Student: The target is FabZ from Campylobacter jejuni, a dehydratase of fatty acid synthesis.

Its sequence: MIDVMQIQEILPHRYPFLLVDKITELKVKEVVLGYKNISISDHVFMGHFPGHPIYPGVLILEGMAQTGGVLAFESMEDKVDPKSKVVYFTGIDGAKFRNPVRPGDRLDYEMSVVKNRGNMWIFKGQAFVDGNLVAEAELKAMIVDK

The starting 73-residue minibinder: GLSLEERIAQYFYEIAARWLRLAKGENFIALFLGIDPDDDDDDDDPPSSEEERRAYLERYMRRMFPNVKFDFN

In silico complex, binder last:
């Protein structure tokens, strides 16, 4: 288990758009599980949408991407200073948003490695609330030097 | 300097613009709504132009953050 303080040692993201609260499982080069608690106090709900708070799809994708970034950094064979590298998402395919995500939900991320070749990564990304699939996408990333 | 709302809007814009740019063949409206429209007509929509996607994002930002003055130039 990797808490939010440890995540901030791995990822450069910070308030208000560090969008993963905890990593609950990580299998190097295979899969990472994490989550974010979705709260009515999250700043996005100021405008998305009055009377109908729904977590935006782009932020679901961003949370999955950040979760995948933790896996990518933790799977590097050489010890990598996160400040010397950047995870650069270069593509998305098959994005589906199957159920709305609302305040009160725990948004569970699963990022599975489909392919890793050198610095190139392809993930199967899925997000769940109460075990029900709410979103999915294939995400392509590169880890490059700054 | 920037107010808290302006800082949040700036970060959100950067995130949304990136995913919109990467989502060339995807239903870009669903990326903002957080839910796919469930009907077949959206499966047949042609890819939106970059200009149309940018215009949608700018309109969406103004609705999301009505008290923020945006300059998208």
């Amino acid at each position: 288990m990797i808490d939010v303080m440890q995540i901030q040692e791995i990822l450069p993201h910070r308030y208000p758009f560090l969008l993963v609260d905890k990593i609950t499982e990580l299998k190097v080069k295979e899969v990472v599980l994490g989550y974010k608690n979705i709260s009515i106090s999250d700043h996005v709900f100021m405008g998305h949408f009055p009377g109908h708070p729904i977590y935006p799809g782009v932020l679901i994708l961003e949370g999955m991407a950040q979760t995948g970034g933790v896996l990518a950094f933790e799977s590097m064979e050489d010890k990598v200073d996160p400040k010397s590298k950047v995870v650069y998402f270069t593509g998305i395919d098959g994005a589906k948003f199957r159920n709305p995500v609302r305040p009160g939900d725990r948004l569970d991320y699963e990022m599975s490695v489909v392919k890793n070749r050198g610095n190139m990564w392809i993930f199967k990304g899925q997000a769940f609330v109460d075990g029900n699939l709410v979103a999915e996408a294939e995400l392509k990333a590169m880890i490059v030097d700054k | 300097g920037l107010s808290l709302e302006e800082r949040i809007a700036q970060y959100f814009y950067e995130i949304a613009a990136r995913w919109l740019r990467l989502a060339k063949g995807e239903n870009f409206i669903a990326l903002f709504l957080g839910i796919d429209p469930d009907d077949d007509d959206d499966d047949d929509d042609p890819p939106s132009s970059e200009e149309e996607r940018r215009a949608y994002l700018e309109r969406y930002m103004r609705r999301m953050f009505p008290n923020v003055k945006f300059d998208f130039n």

Where does it sit?

Tutor: Its first helix lies along target F17, V58, E62 and I92, while other segments reach H48, F49 and the loop around F97. Every structure and outcome here is a computed prediction, not a laboratory measurement.

Student: Imagine the binder with E26Y/F32Y. How would its affinity compare?

Tutor: It is predicted to be lower. Binder Y26 keeps a hydrogen bond to target A95's backbone but loses the glutamate's contacts with G94 and D93. Position 32 still bonds to target H48 through its backbone. The start remains the current lead.

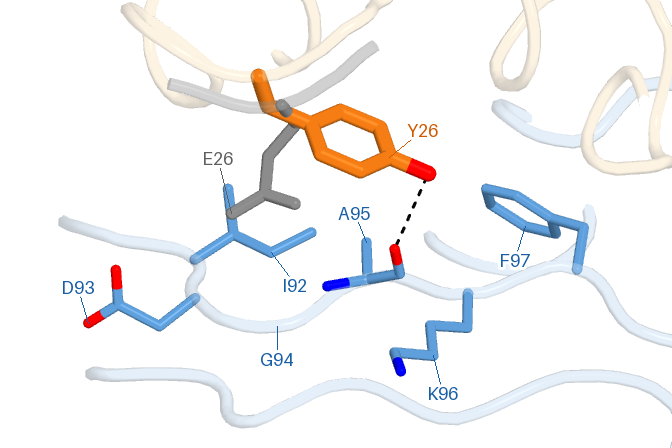
E26Y near target D93, G94 and A95, with the old side chain gray, the new one orange and target residues blue. Here and below, any dashes link polar atoms that lie close in one sampled model; the text counts only contacts that most of the models share.

Student: Does F12V/M64S make a better binder?

Tutor: No, a worse one in the predictions. Binder F12 rests against target F17, V58 and L59, which valine no longer reaches. Serine only grazes G47 and H48, where M64 fits closely. Lost hydrophobic packing is the likely cost.

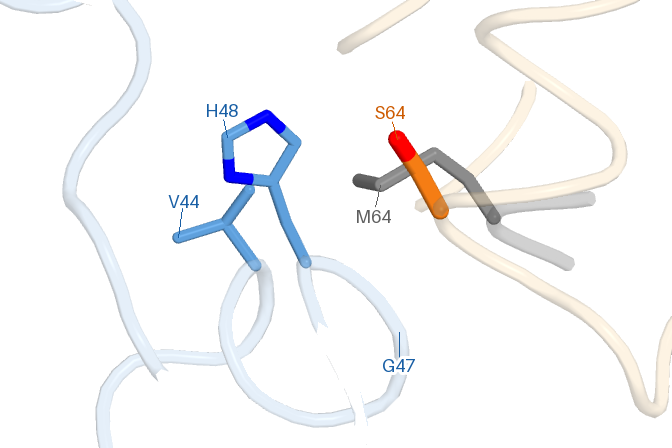
M64S beside target V44, G47 and H48.

Student: Is I8E/M64F an upgrade?

Tutor: No, a predicted downgrade. Binder E8 hydrogen-bonds to target Y15 and H43 but gives up isoleucine's contact with F17. F64 trades target V44 and H48 for F49. The new polar bonds apparently don't cover the losses.

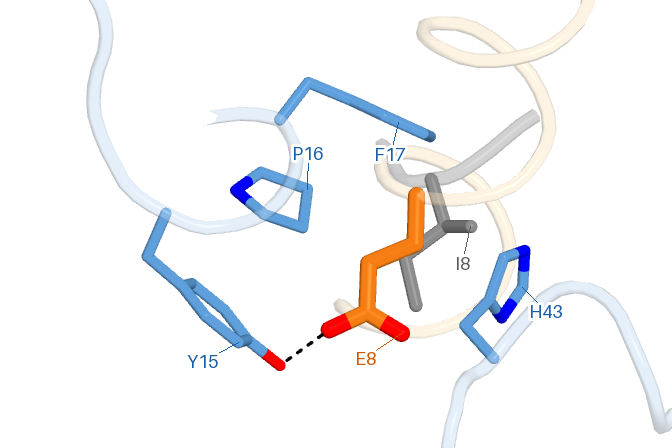
I8E among target Y15, P16, F17 and H43.

Student: Does I15Y/M64R at least match the current lead?

Tutor: No, it is predicted to fall far short. Binder I15 normally nestles against target F17, L59 and E62. Tyrosine may crowd that space, or arginine may suit methionine's site poorly, but this design has no reliable placement, so contacts can't tell us.

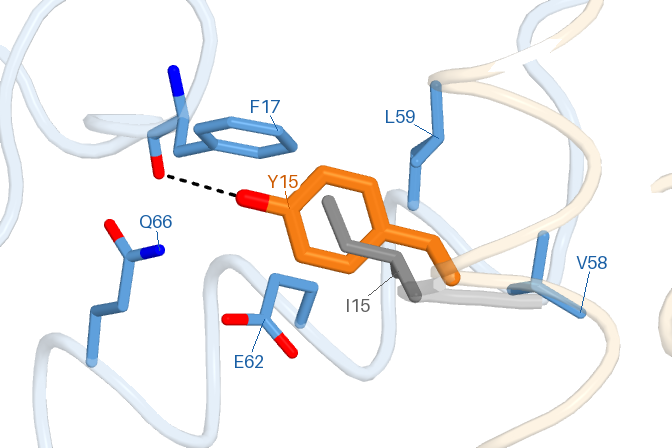
I15Y near target F17, L59 and E62.

Student: Does Y11T/D36S reduce affinity?

Tutor: No, predicted affinity rises. Binder T11 keeps target F17 while letting go of P16. S36 leaves K96 but preserves the hydrogen bonds to F97's backbone, and binder F32 gains contact with target V58. The contacts don't clearly explain the gain, but both replacements carry forward into the current lead.

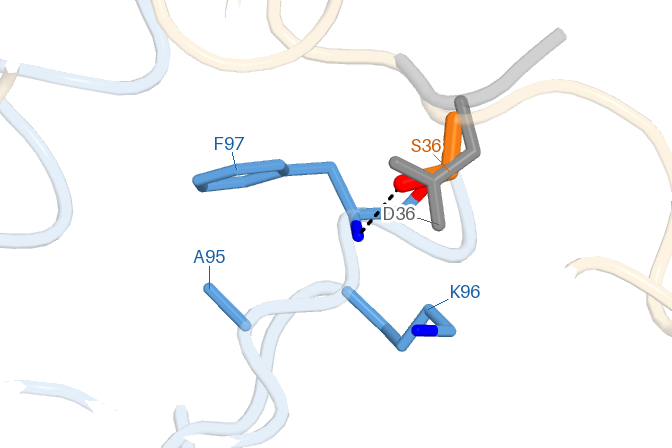
D36S beside target K96 and F97.

Student: Does I8Q/E26N hurt or help?

Tutor: It is expected to hurt. Of target P16, F17 and H43, binder Q8 retains only P16. N26 removes a negative charge near target D93, but also loses the hydrogen bonds to the G94 and A95 backbone. Binder Y60's bond to target H48 goes too.

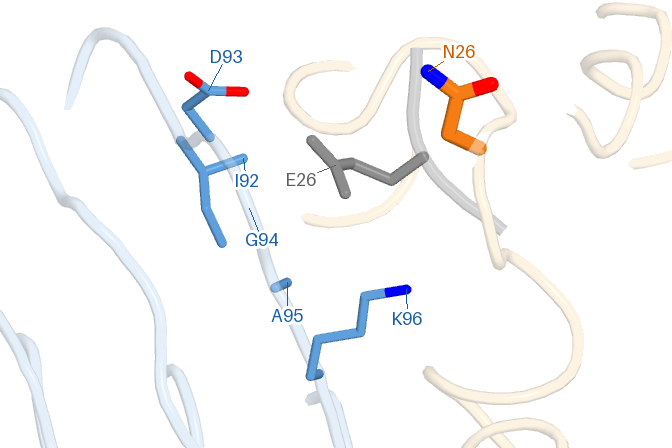
E26N near target D93, G94 and A95.

Student: How would E26T/M64A compare with the current lead?

Tutor: Predicted affinity is roughly unchanged, so the lead stays. Binder T26 touches target A95 without glutamate's hydrogen bonds, and A64 only brushes M46 and G47. New contacts, binder E5 with target M46 and binder A16 with target V58, may compensate.

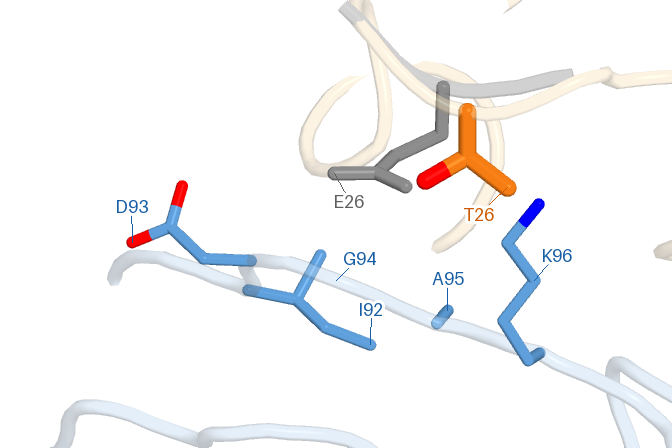
E26T near target D93, G94 and A95.

Student: Does L33H/D41E improve the binder?

Tutor: No, it is modelled as worse. Binder D41 forms a salt bridge with target K96 in the current lead, and E41 loses it despite having the same charge. H33 still meets target F49, though a polar ring may suit it less than leucine.

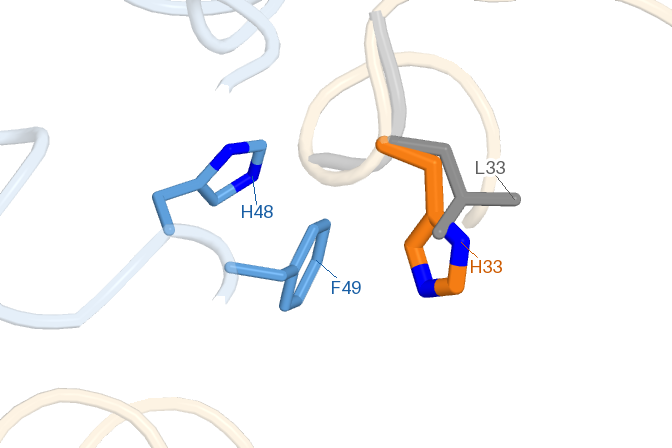
L33H beside target H48 and F49.

Student: Would E26Y/M64G be an upgrade?

Tutor: No, a computed downgrade. Binder Y26 hydrogen-bonds to target D93 and G94 but loses the bond to A95. G64 has no side chain to set against target V44, and glycine may also loosen the binder's helix.

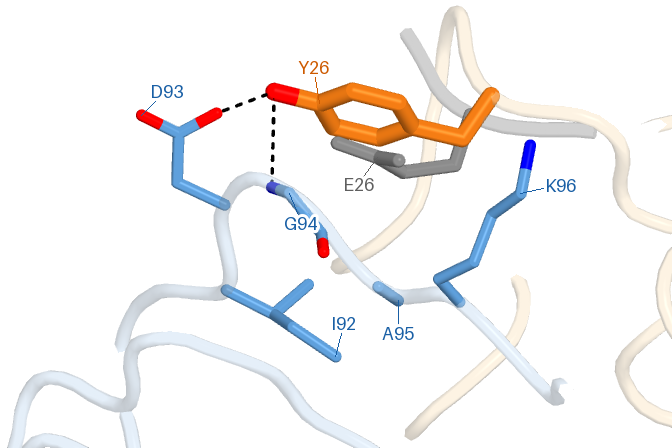
E26Y near target D93, G94 and A95.

Student: Is I8V/W19E at least as good as the current lead?

Tutor: No, the prediction falls short. Binder W19 fills a largely hydrophobic pocket of target V58, L61, A65, F89, I92 and L139, and hydrogen-bonds to E62. E19 packs only against V58 and I92 and puts negative charge beside E62. V8 keeps isoleucine's partners, so position 19 is the likelier cause.

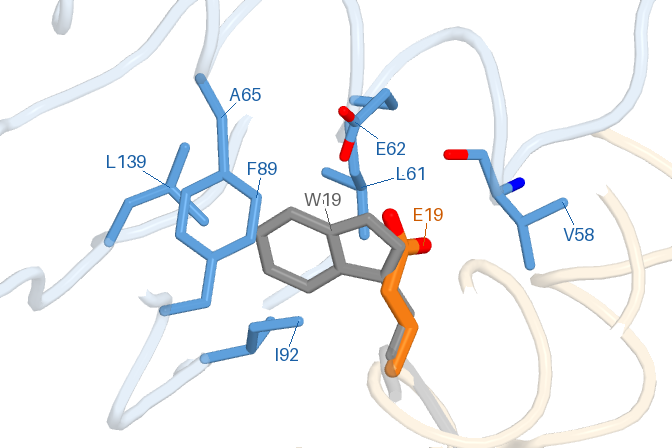
W19E among target V58, E62, F89 and I92.

Student: Does A23M/I35F weaken binding?

Tutor: No, predicted affinity holds steady, and the lead is unchanged. Binder M23 reaches target I92 and A95, while F35 trades R98 for I54 and P100. Binder W19 loses target V58 and binder S36 loses a bond to F97, so gains and losses may cancel.

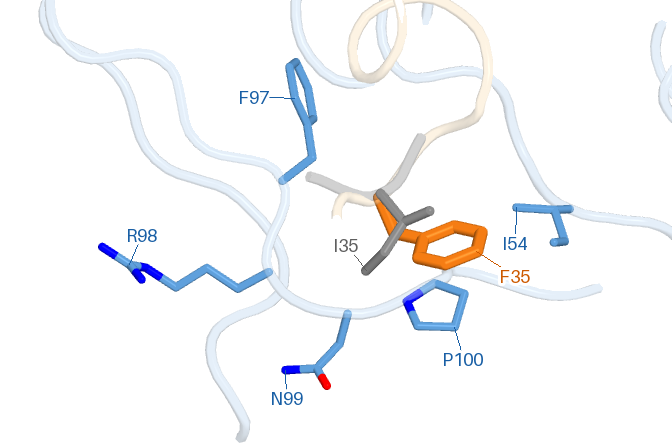
I35F among target I54, R98, N99 and P100.

Student: Does W19K/A30K help or hurt?

Tutor: It is predicted to hurt badly. Binder K19 forms a salt bridge with target E62, but binder R18 loses its own, and tryptophan's contacts with A65, F89 and L139 vanish. K30 adds a bond to target A95's backbone. With either charge failing at 19, the pocket seems to need a large ring.

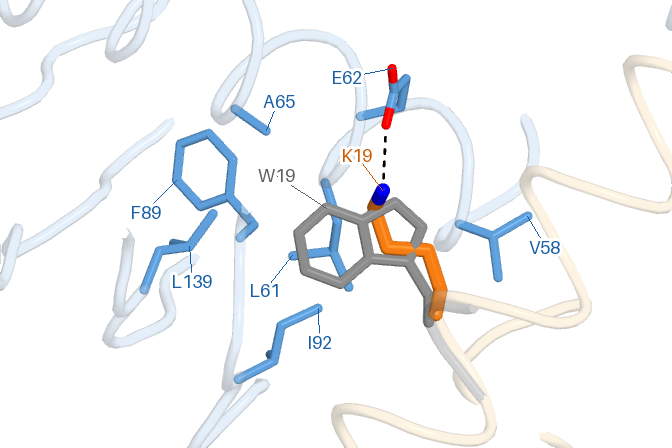
W19K among target L61, E62, F89 and L139.

Student: How would affinity change with I15N/I35S?

Tutor: It is expected to fall. Binder N15 adds a hydrogen bond to target E62, but binder I8 and F12 both lose target F17. S35 gives up isoleucine's packing against R98 and N99. Both sites probably prefer nonpolar side chains.

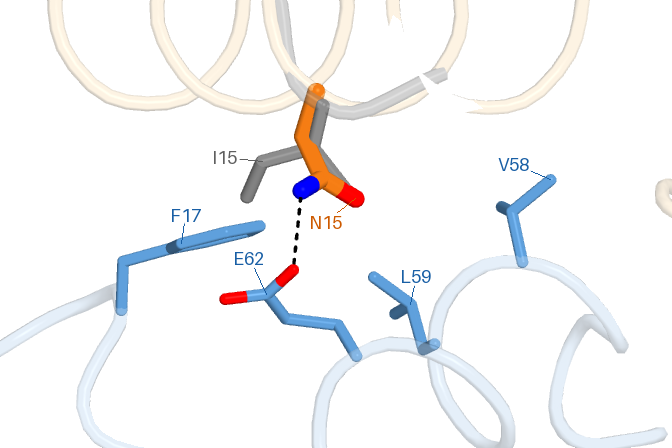
I15N beside target F17 and E62.

Student: Does I8A/I35M give a better binder?

Tutor: No, a worse one by prediction. Binder A8 scarcely reaches target P16, F17 and H43, and M35 moves from R98 and N99 to P100. Both stay nonpolar, suggesting that size and shape matter too.

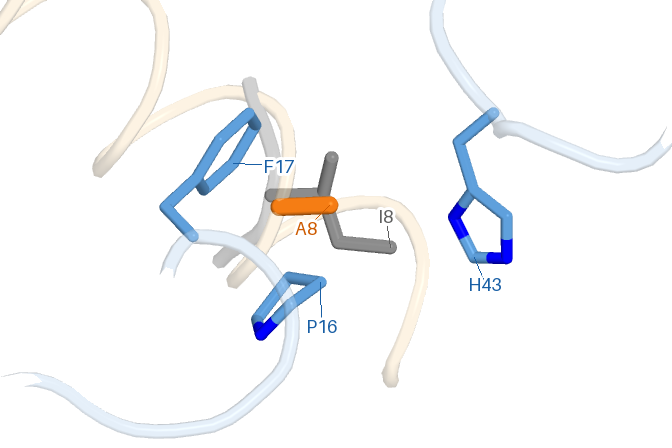
A8, from the I8A replacement, near target P16, F17 and H43.

Student: Is F32L/M64A a step up?

Tutor: More of a predicted sidegrade, so it isn't kept. Binder L32 leaves target V58 but holds its backbone bond to H48. A64 swaps methionine's packing for a backbone bond with G47, while binder F12 picks up target V44 and P56, perhaps filling in.

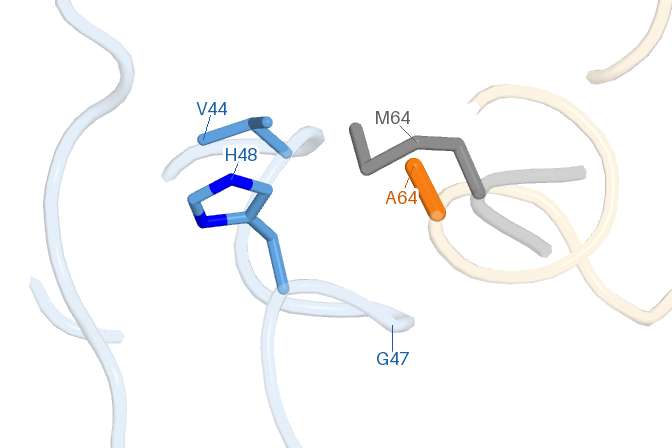
M64A beside target V44, G47 and H48.

Student: Does F32L/S36E measure up to the current lead?

Tutor: Yes, and it is predicted to surpass it. Binder L32 again keeps the bond to target H48. E36 retains the F97 backbone bonds and adds packing against K96, whose positive charge may suit it. Binder F12 and A16 gain target P56 and V58 respectively, and binder N27 takes over E26's bond to A95. Neither replacement is tested alone, and both join the current lead.

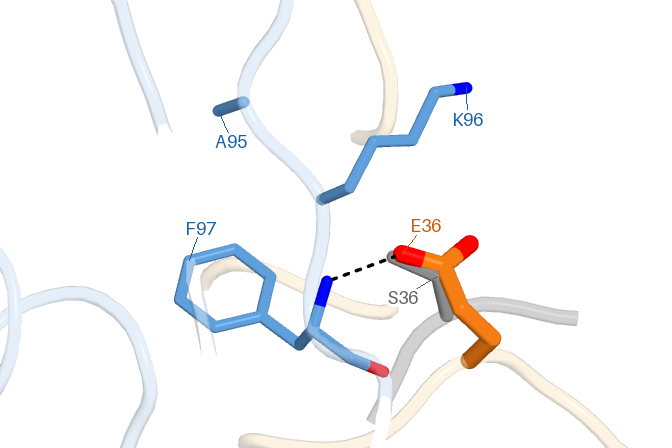
S36E beside target K96 and F97.

Student: Does R7Q/E26T lower affinity?

Tutor: Yes, predicted affinity drops. Binder position 7 has no lasting target contact either way. T26 removes the charge near target D93 and touches A95, but binder N27 loses its bond to A95 and binder L31 loses target L61. Those indirect losses may be responsible.

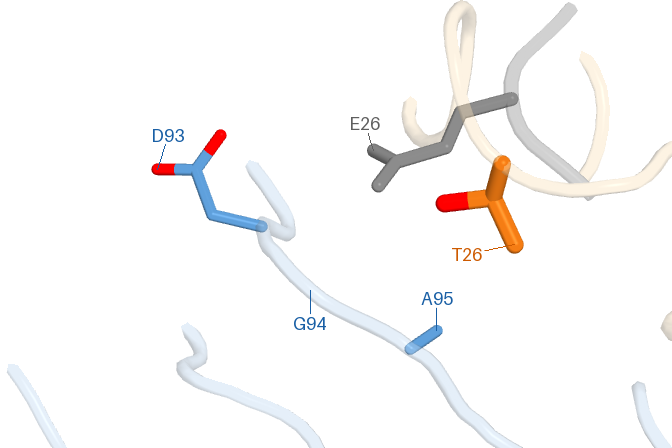
E26T near target D93, G94 and A95.

Student: Which design is best overall?

Tutor: The one carrying Y11T/F32L/D36E relative to the start. It is predicted to bind far better, with a confidently modelled interface.

Its sequence: GLSLEERIAQTFYEIAARWLRLAKGENFIALLLGIEPDDDDDDDDPPSSEEERRAYLERYMRRMFPNVKFDFN

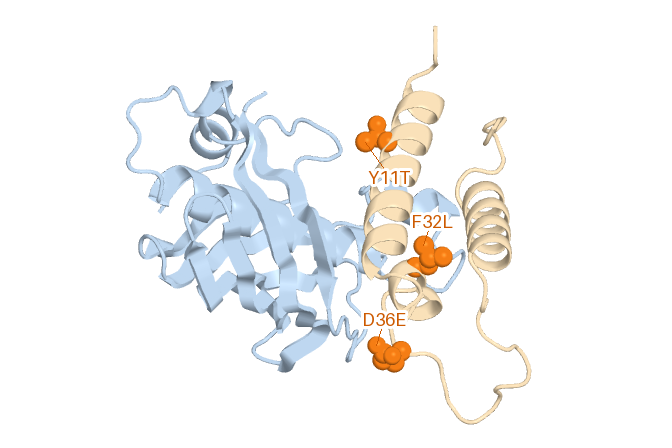
The final complex, with the target pale blue, the binder pale orange and side chains that differ from the start as orange spheres.

Student: So what does this target want from a binder?

Tutor: Since replacements come in pairs, single-position lessons are inferences. The predictions favor tryptophan at binder 19, filling the pocket beside target E62, with binder R18 supplying a salt bridge. Around target F17 they favor hydrophobic I8, F12 and I15, while a small threonine suffices at 11.

They also favor preserving backbone hydrogen bonds from binder 31 to target G57 and V58, from 32 to H48, and from 36 to F97. The best design has leucine at 32 and glutamate at 36, with nonpolar L33 and I35 nearby and Y60 bonding to target H48. Binder 64 suits methionine and tolerates alanine.

They disfavor charge at binder 19, polar residues at 8, 15 or 35, and shrinking 8 to alanine or 12 to valine. Even removing binder E26's apparent repulsion with target D93 brings no predicted gain in these designs, and new polar bonds seem a poor trade for lost packing.